Scientist: The target is QuuD, the prophage antitermination protein Q homolog from Escherichia coli.

Its sequence is: MRDIQMVLERWGAWAANNHEDVTWSSIAAGFKGLITSKVKSRPQCCDDDAMIICGCMARLKKNNSDLHDLLVDYYVVGMTFMSLAGKHCCSDGYIGKRLQKAEGIIEGMLMALDIRLEMDIVVNNSN

The starting minibinder is: SMADRFRQIRDEMRAIYFEGKRRGPAVVLPRLLRIAQRAARLTEEEEEEELEEEEEEEIERLKVEIYVWLIRLYFLFQ

Backbone model:
Amino acid sequence: MRDIQMVLERWGAWAANNHEDVTWSSIAAGFKGLITSKVKSRPQCCDDDAMIICGCMARLKKNNSDLHDLLVDYYVVGMTFMSLAGKHCCSDGYIGKRLQKAEGIIEGMLMALDIRLEMDIVVNNSN
Amino acid sequence: SMADRFRQIRDEMRAIYFEGKRRGPAVVLPRLLRIAQRAARLTEEEEEEELEEEEEEEIERLKVEIYVWLIRLYFLFQ
């Protein structure tokens, strides 16, 4: 059984710090002076795992952009349930239900394609 | 004020995001490149100014907001 929350936490940390294409590098460079280095780096997944999750996120965006945006706000941006509830004018419980739905969709994609992640090895080895 | 200038960047980034969401990300790429250049110059100017503590705190809050919009724009382009 995969810990999808741990997978998305590590992917989110990767996505927050890795914007590696030629066009985006020019844009990101303009903002590097605005953003102080983060006090503490969150554990990240490897690039190969991140690319797999990015593919799943792209599929989610096509089919349900609201859930895609929720995953970005929660796992990449790091918004709390309270902040998200305020943004969407709804309860924390509703945010939690929507988040669980989005997580389940990503996990379902990984399961349907029989995808194995390097992160799966890291989690299993911590046992 | 310096805070007003950062606020203008934050507001422009938000506008770029919503226009890009409506019309497609390629439409807003030139605006995004220009605001990135503006942000770089403003940050250099901020380093040369001596600011009140209250204004520095506001600017730091605005920088966090700008970073959030940058992340959202990144994912809009994906």

Colleague: All structures and effects on binding here are computed predictions, not measurements.

Scientist: The first mutant has Ile66→Ala and Leu73→Ile, both in the binder's third helix. What happens?

Colleague: The starting design has no reliable placement on the target, so neither old residue has contacts to describe. The pair is predicted to weaken binding. The mutant's placement is also uncertain, which leaves the reason open, and the start remains the incumbent.

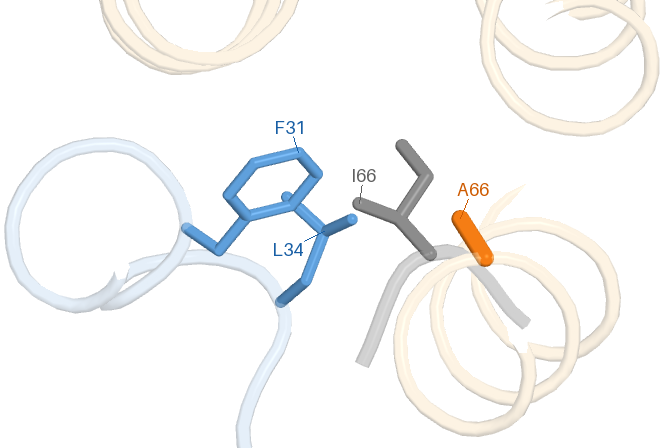
Binder change Ile66→Ala beside target Phe31 and Leu34, with the old side chain gray, the new one orange and target residues blue. In every panel, a dashed line is a polar contact in that particular model; the text follows the consensus of the predictions, so the two can differ.

Scientist: What about Ile35→Val in the binder's second helix, with Lys63→Leu in its third?

Colleague: Again, the old residues have no dependable partners. This mutant comes out behind in the prediction and is dropped. It trims one hydrophobic side chain and removes a positive charge, but finds no convincing position on the target.

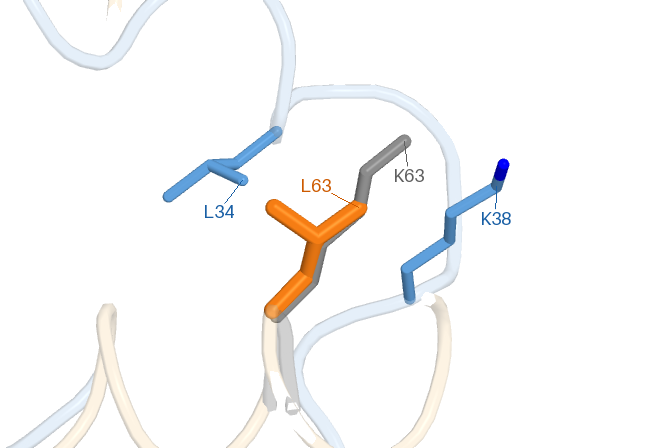
Binder change Lys63→Leu near target Leu34 and Lys38, with the old binder overlaid on the new pose.

Scientist: And Leu33→Lys and Thr43→Gln in the second helix, plus Leu70→Lys in the third?

Colleague: Compared with the still unplaced start, these are predicted to weaken binding, and the docking stays unresolved. Replacing two leucines with charged lysines could cost hydrophobic packing, though no contacts confirm that.

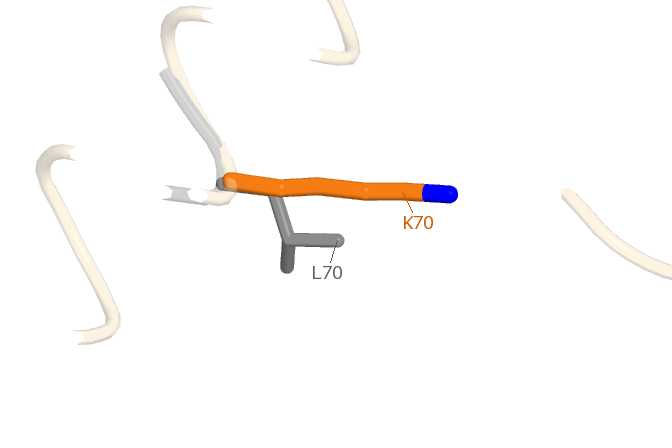
Binder change Leu70→Lys, with the old binder overlaid on the new pose and no target residue near enough to draw.

Scientist: Suppose the third helix takes Lys63→Leu, Arg72→Asn and Tyr74→Glu.

Colleague: None of the three has an assignable contact beforehand. The prediction puts this mutant behind, so the start stays. The helix becomes more negative and loses an aromatic ring, but without a trustworthy complex I cannot say which matters.

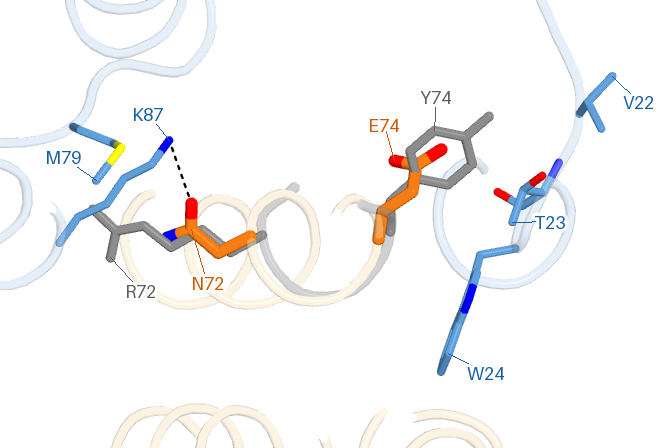
Binder changes Arg72→Asn and Tyr74→Glu near target Trp24, Met79 and Lys87, with the old binder overlaid on the new pose.

Scientist: How about Ala36→Gly in the second helix, with Val64→Glu and Phe77→Met in the third?

Colleague: Their original partners are likewise unknown. The mutant comes out slightly ahead in the prediction and becomes the incumbent, now with an interpretable interface. Binder Gly36 grazes target Gly30 and Phe31, Glu64 just reaches target Lys38, and Met77 brushes target Trp24 and Lys61. Less bulk may let the helices settle against the target, but such light contacts single out no one change.

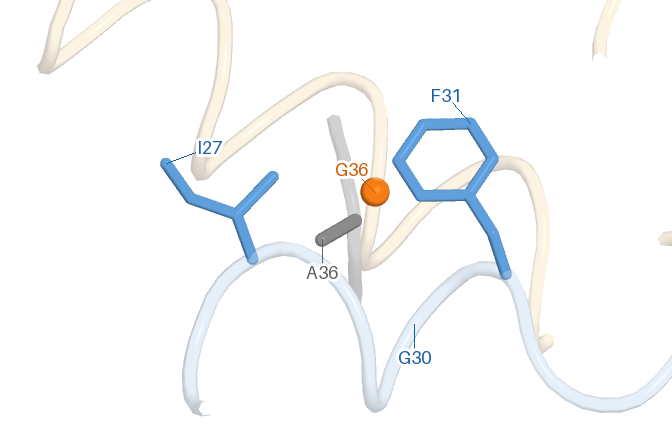
Binder change Ala36→Gly beside target Ile27, Gly30 and Phe31.

Scientist: From there, what do Lys21→His, Leu32→Phe and Arg72→Asn do, one in each helix?

Colleague: Binder Lys21 forms a salt bridge with target Asp69, and Leu32 rests against target Trp24 and Ile27. Binder Arg72 pairs with target Asp73, though it also lies near the target's positive Lys87. The combination is predicted to weaken binding and is set aside. The placement becomes uncertain, plausibly because both salt bridges go, although the larger phenylalanine could also interfere.

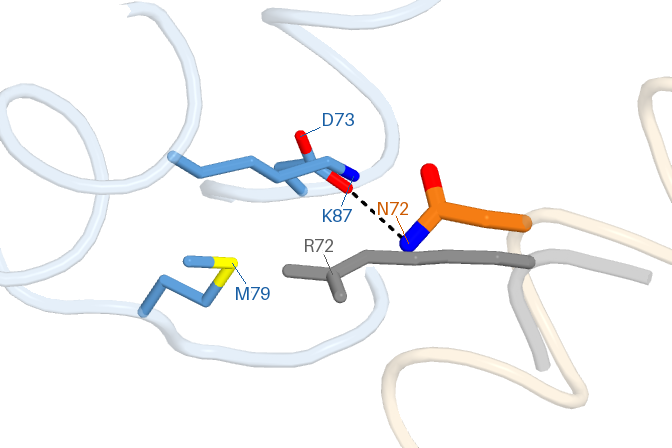
Binder change Arg72→Asn with target Asp73, Met79 and Lys87.

Scientist: Next are Lys63→Leu, Val68→Lys and Tyr74→Val, all in the third helix.

Colleague: Binder Lys63 lies against target Leu34, Val68 against target Val77, and Tyr74 against target His19 and Trp24. This mutant falls behind the incumbent in the prediction and has no dependable docking. Putting a charge where two valines meet is one possible cause, but the changes are not separated.

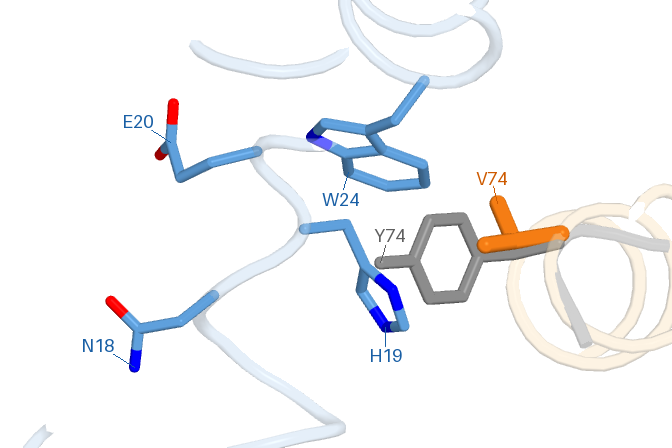
Binder change Tyr74→Val with target Asn18, His19, Glu20 and Trp24.

Scientist: What of Leu32→Ile in the second helix, with Tyr74→Ser and Leu76→Glu in the third?

Colleague: Binder Leu32 touches target Trp24 and Ile27, Tyr74 touches target His19 and Trp24, and Leu76 has a backbone hydrogen bond to target Lys61. The set is predicted to strengthen binding, and all three carry forward. Ile32 keeps the same partners, Ser74 still meets target Trp24, and binder Leu73 now reaches that ring too. Glu76 retains the backbone bond despite sitting near the target's negative Asp69. Perhaps the small serine lets the helix fit better around the tryptophan, though this mutant alone cannot establish that.

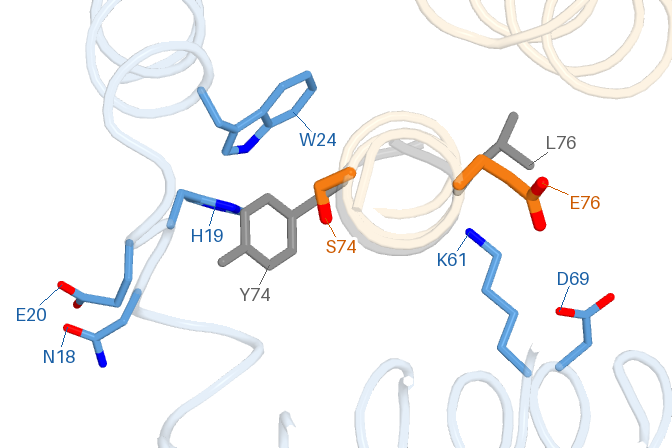
Binder changes Tyr74→Ser and Leu76→Glu with target His19, Trp24, Lys61 and Asp69.

Scientist: Then Leu29→Ala and Ile32→Phe in the second helix, with Glu76→His in the third?

Colleague: Binder Leu29 and Ile32 both lean on target Ile27, with Ile32 also on target Trp24, while Glu76 bonds through the backbone to target Lys61. The mutant comes out far behind in the prediction and can no longer be placed reliably. Phenylalanine at binder position 32 has now accompanied that loss twice, which suggests crowding, but both times with other changes.

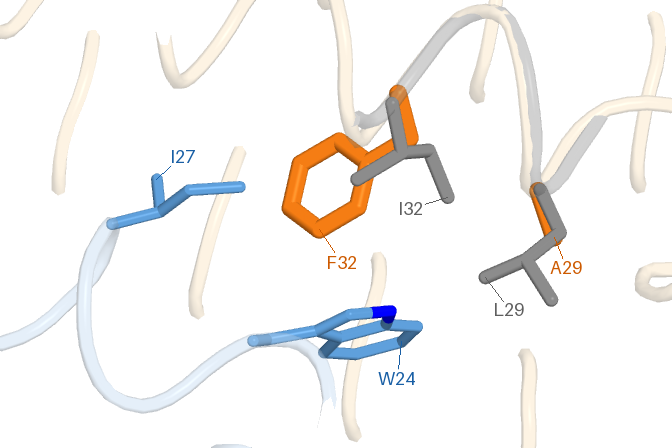
Binder changes Ile32→Phe and Leu29→Ala near target Trp24 and Ile27, with the old binder overlaid on the new pose.

Scientist: What if Ile32→Leu and Ser74→Tyr restore the original residues, alongside Tyr67→His in the third helix?

Colleague: Binder Ile32 and Ser74 share target Trp24. Tyr67 hydrogen bonds to the backbone of target Ala16 and contacts target Ile35 and Val39. The prediction is about level, so the incumbent stays. His67 keeps only target Ile35, Leu32 meets target Trp24 and Ile27, and Tyr74 meets target His19 and Trp24. Binder Leu73 loses target Trp24 and Gln78 loses its backbone bond to target Lys61, but new packing, including binder Ile71 on target Val77, may compensate.

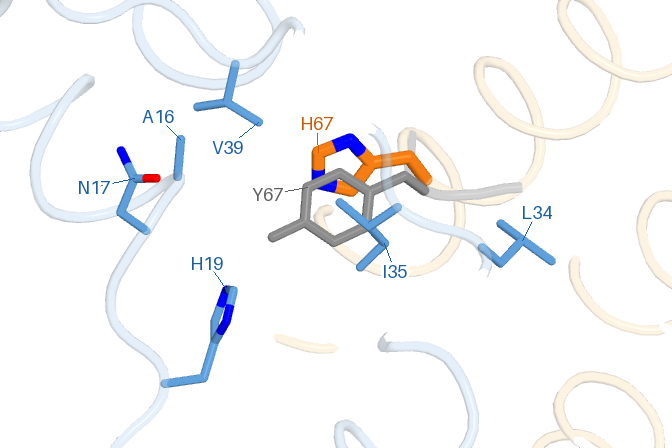
Binder change Tyr67→His with target Ala16, Ile35 and Val39.

Scientist: How do Lys63→Met and Leu70→Tyr in the third helix fare, with Gln78→Met in the tail?

Colleague: Binder Lys63 touches target Leu34, Leu70 sits against target Trp24 and Phe31, and Gln78 has that backbone bond to target Lys61. These changes are predicted to weaken binding. Met63 keeps its partner and Tyr70 adds target His19 and Ala28, but Met78 only skims the lysine. Binder Ala39 loses target Phe31, and Leu73 loses target Trp24. The bigger ring may gain its contacts at its neighbors' expense.

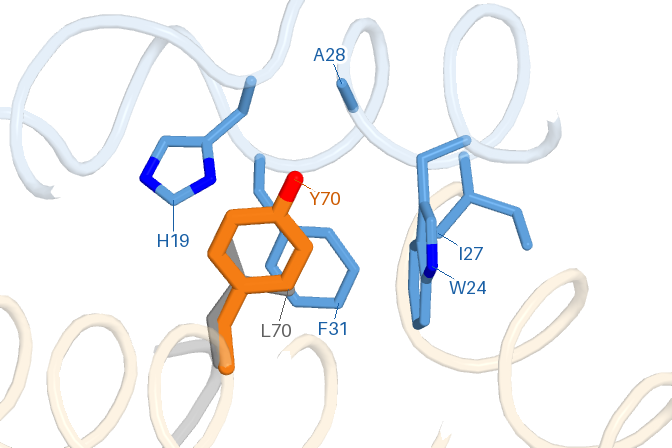
Binder change Leu70→Tyr among target His19, Trp24, Ala28 and Phe31.

Scientist: And Leu29→Ala together with Ser74→Tyr and Glu76→Leu?

Colleague: In the incumbent these contact target Ile27, Trp24 and Lys61, respectively. The mutant trails in the prediction. Binder Ala29 has no lasting contact, Tyr74 lies on target His19 and Trp24, and Leu76 keeps the backbone bond without the like charge near target Asp69. Packing shifts elsewhere, with some gains, but binder Leu33, Ala40 and Ile66 lose target Ile27, Gly30 and Leu34. Those losses may outweigh any relief from repulsion.

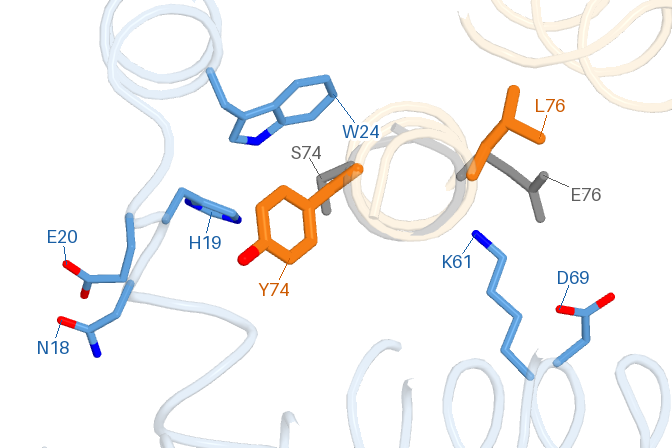
Binder changes Ser74→Tyr and Glu76→Leu with target His19, Trp24, Lys61 and Asp69.

Scientist: What does Ser74→Tyr do by itself?

Colleague: The binder's serine rests on target Trp24, and replacing it is predicted to weaken binding, so it stays. Tyrosine still touches that ring, but binder Ile32 and Leu73 both lose it, and Gln78 loses its bond to target Lys61. A new salt bridge from binder Glu60 to target Lys38 apparently does not make up for that. I infer that a small residue here leaves room for neighbors to pack, although the level result with Leu32 and His67 in the binder shows that context matters.

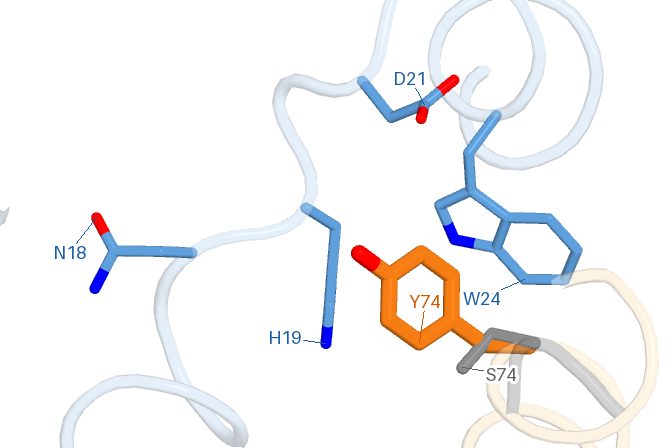
Binder change Ser74→Tyr with target Asn18, His19, Asp21 and Trp24.

Scientist: What about pairing Ile32→Leu with Tyr67→Arg?

Colleague: Binder Ile32 contacts target Trp24 and Ile27, while Tyr67 engages target Ala16, Ile35 and Val39. This pair comes out ahead in the prediction and gives the new incumbent. Leu32 keeps target Ile27, and Arg67 makes no persistent contact. Binder Phe75 gains target His19, while Gln78 loses its bond to target Lys61. The tyrosine's contacts seem dispensable, but the new interface does not clearly explain the gain or assign it to either change.

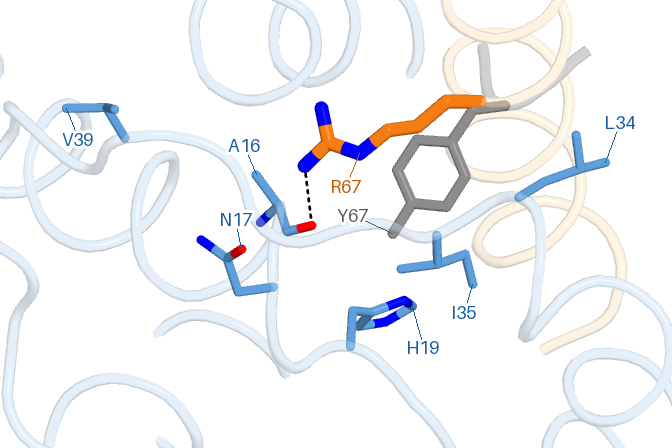
Binder change Tyr67→Arg with target Ala16, His19, Ile35 and Val39.

Scientist: Now take Gly36→Ala in the second helix, with Leu70→Tyr and Met77→Phe in the third.

Colleague: Binder Gly36 grazes target Gly30 and Phe31, Leu70 nestles among target Trp24, Phe31 and Ile35, and Met77 lies on target Trp24. The mutant is predicted to weaken binding slightly and is not kept. Ala36 packs against target Ile27, Gly30 and Phe31, and Tyr70 adds hydrogen bonds to target Glu20 and Trp24. However, Phe77 hardly reaches the tryptophan, and binder Leu33, Thr43 and Leu73 lose target Ile27, Gly33 and Trp24. Added bulk may again disturb the surrounding fit.

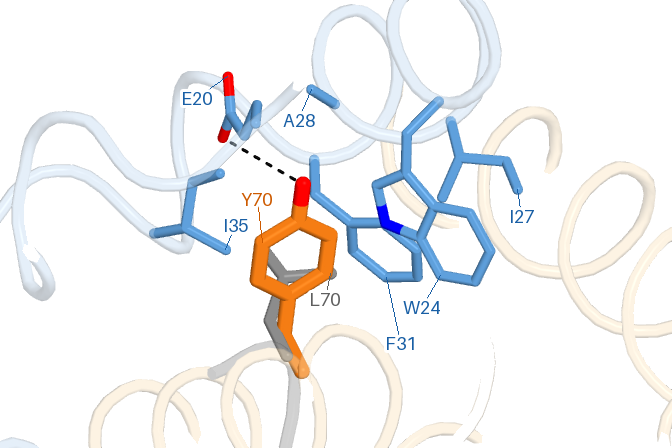
Binder change Leu70→Tyr among target Glu20, Trp24, Phe31 and Ile35.

Scientist: And Leu29→Arg alone, in the second helix?

Colleague: Binder Leu29 rests against target Ile27. The change is predicted to strengthen binding and is kept. Arg29 only brushes target Thr23 and Ile27, with no salt bridge, so direct contacts do not explain the gain. A flexible, charged side chain may simply suit this edge of the interface.

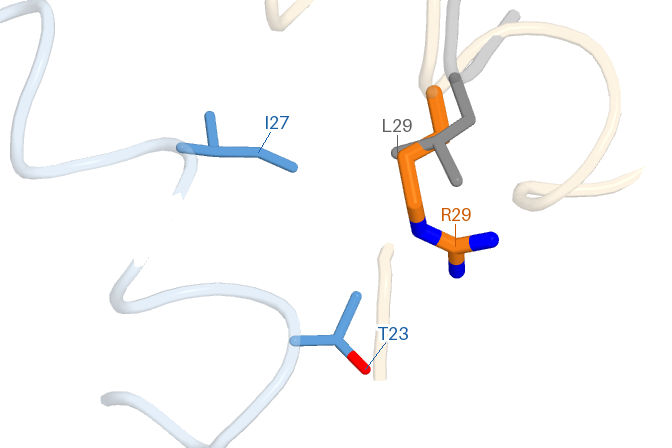
Binder change Leu29→Arg beside target Thr23 and Ile27.

Scientist: Which design is best overall?

Colleague: That one, which comes out far ahead of the start in the prediction, with moderate confidence in its interface. It carries Leu29→Arg, Ala36→Gly, Val64→Glu, Tyr67→Arg, Tyr74→Ser, Leu76→Glu and Phe77→Met.

Its sequence is: SMADRFRQIRDEMRAIYFEGKRRGPAVVRPRLLRIGQRAARLTEEEEEEELEEEEEEEIERLKEEIRVWLIRLSFEMQ

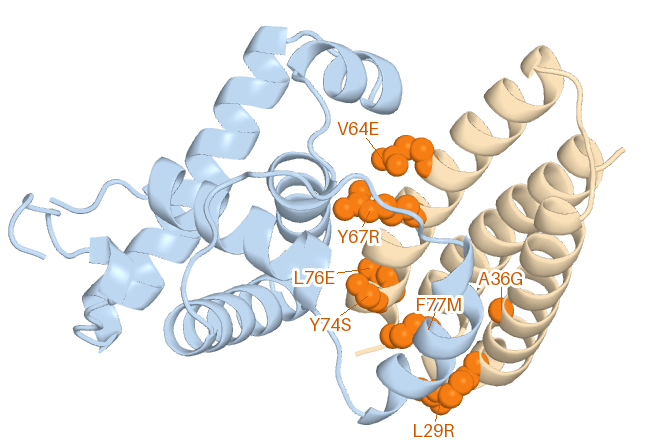
The whole final complex, with the target pale blue, the binder pale orange and side chains that differ from the start as orange spheres.

Scientist: So what does this target want from a binder?

Colleague: The predictions favor a hydrophobic face over target Trp24, Ile27, Phe31 and Leu34. Binder Leu32, Leu70, Leu73 and Met77 surround the tryptophan, while Phe6, Met13, Leu33, Ala39 and Ile66 help cover the rest. On a second patch, binder Val68 and Ile71 meet target Val77, and the aromatic Phe75 sits among target Trp11, His19, His68, Val72 and Val76.

Around that core, the favored design has positive Lys21 and Arg72 pairing with target Asp69 and Asp73, and polar Ser74 and Gln78 hydrogen bonding to target His19. The clearest preferences, from single changes, are serine over tyrosine at binder position 74 and arginine over leucine at 29.

The predictions lean against aromatic rings at binder positions 32 and 70, lysine at 68 or 70, and removing both salt bridges, though that evidence comes from combined changes. Overall, they favor modestly sized side chains that share target Trp24 over a large one that displaces its neighbors.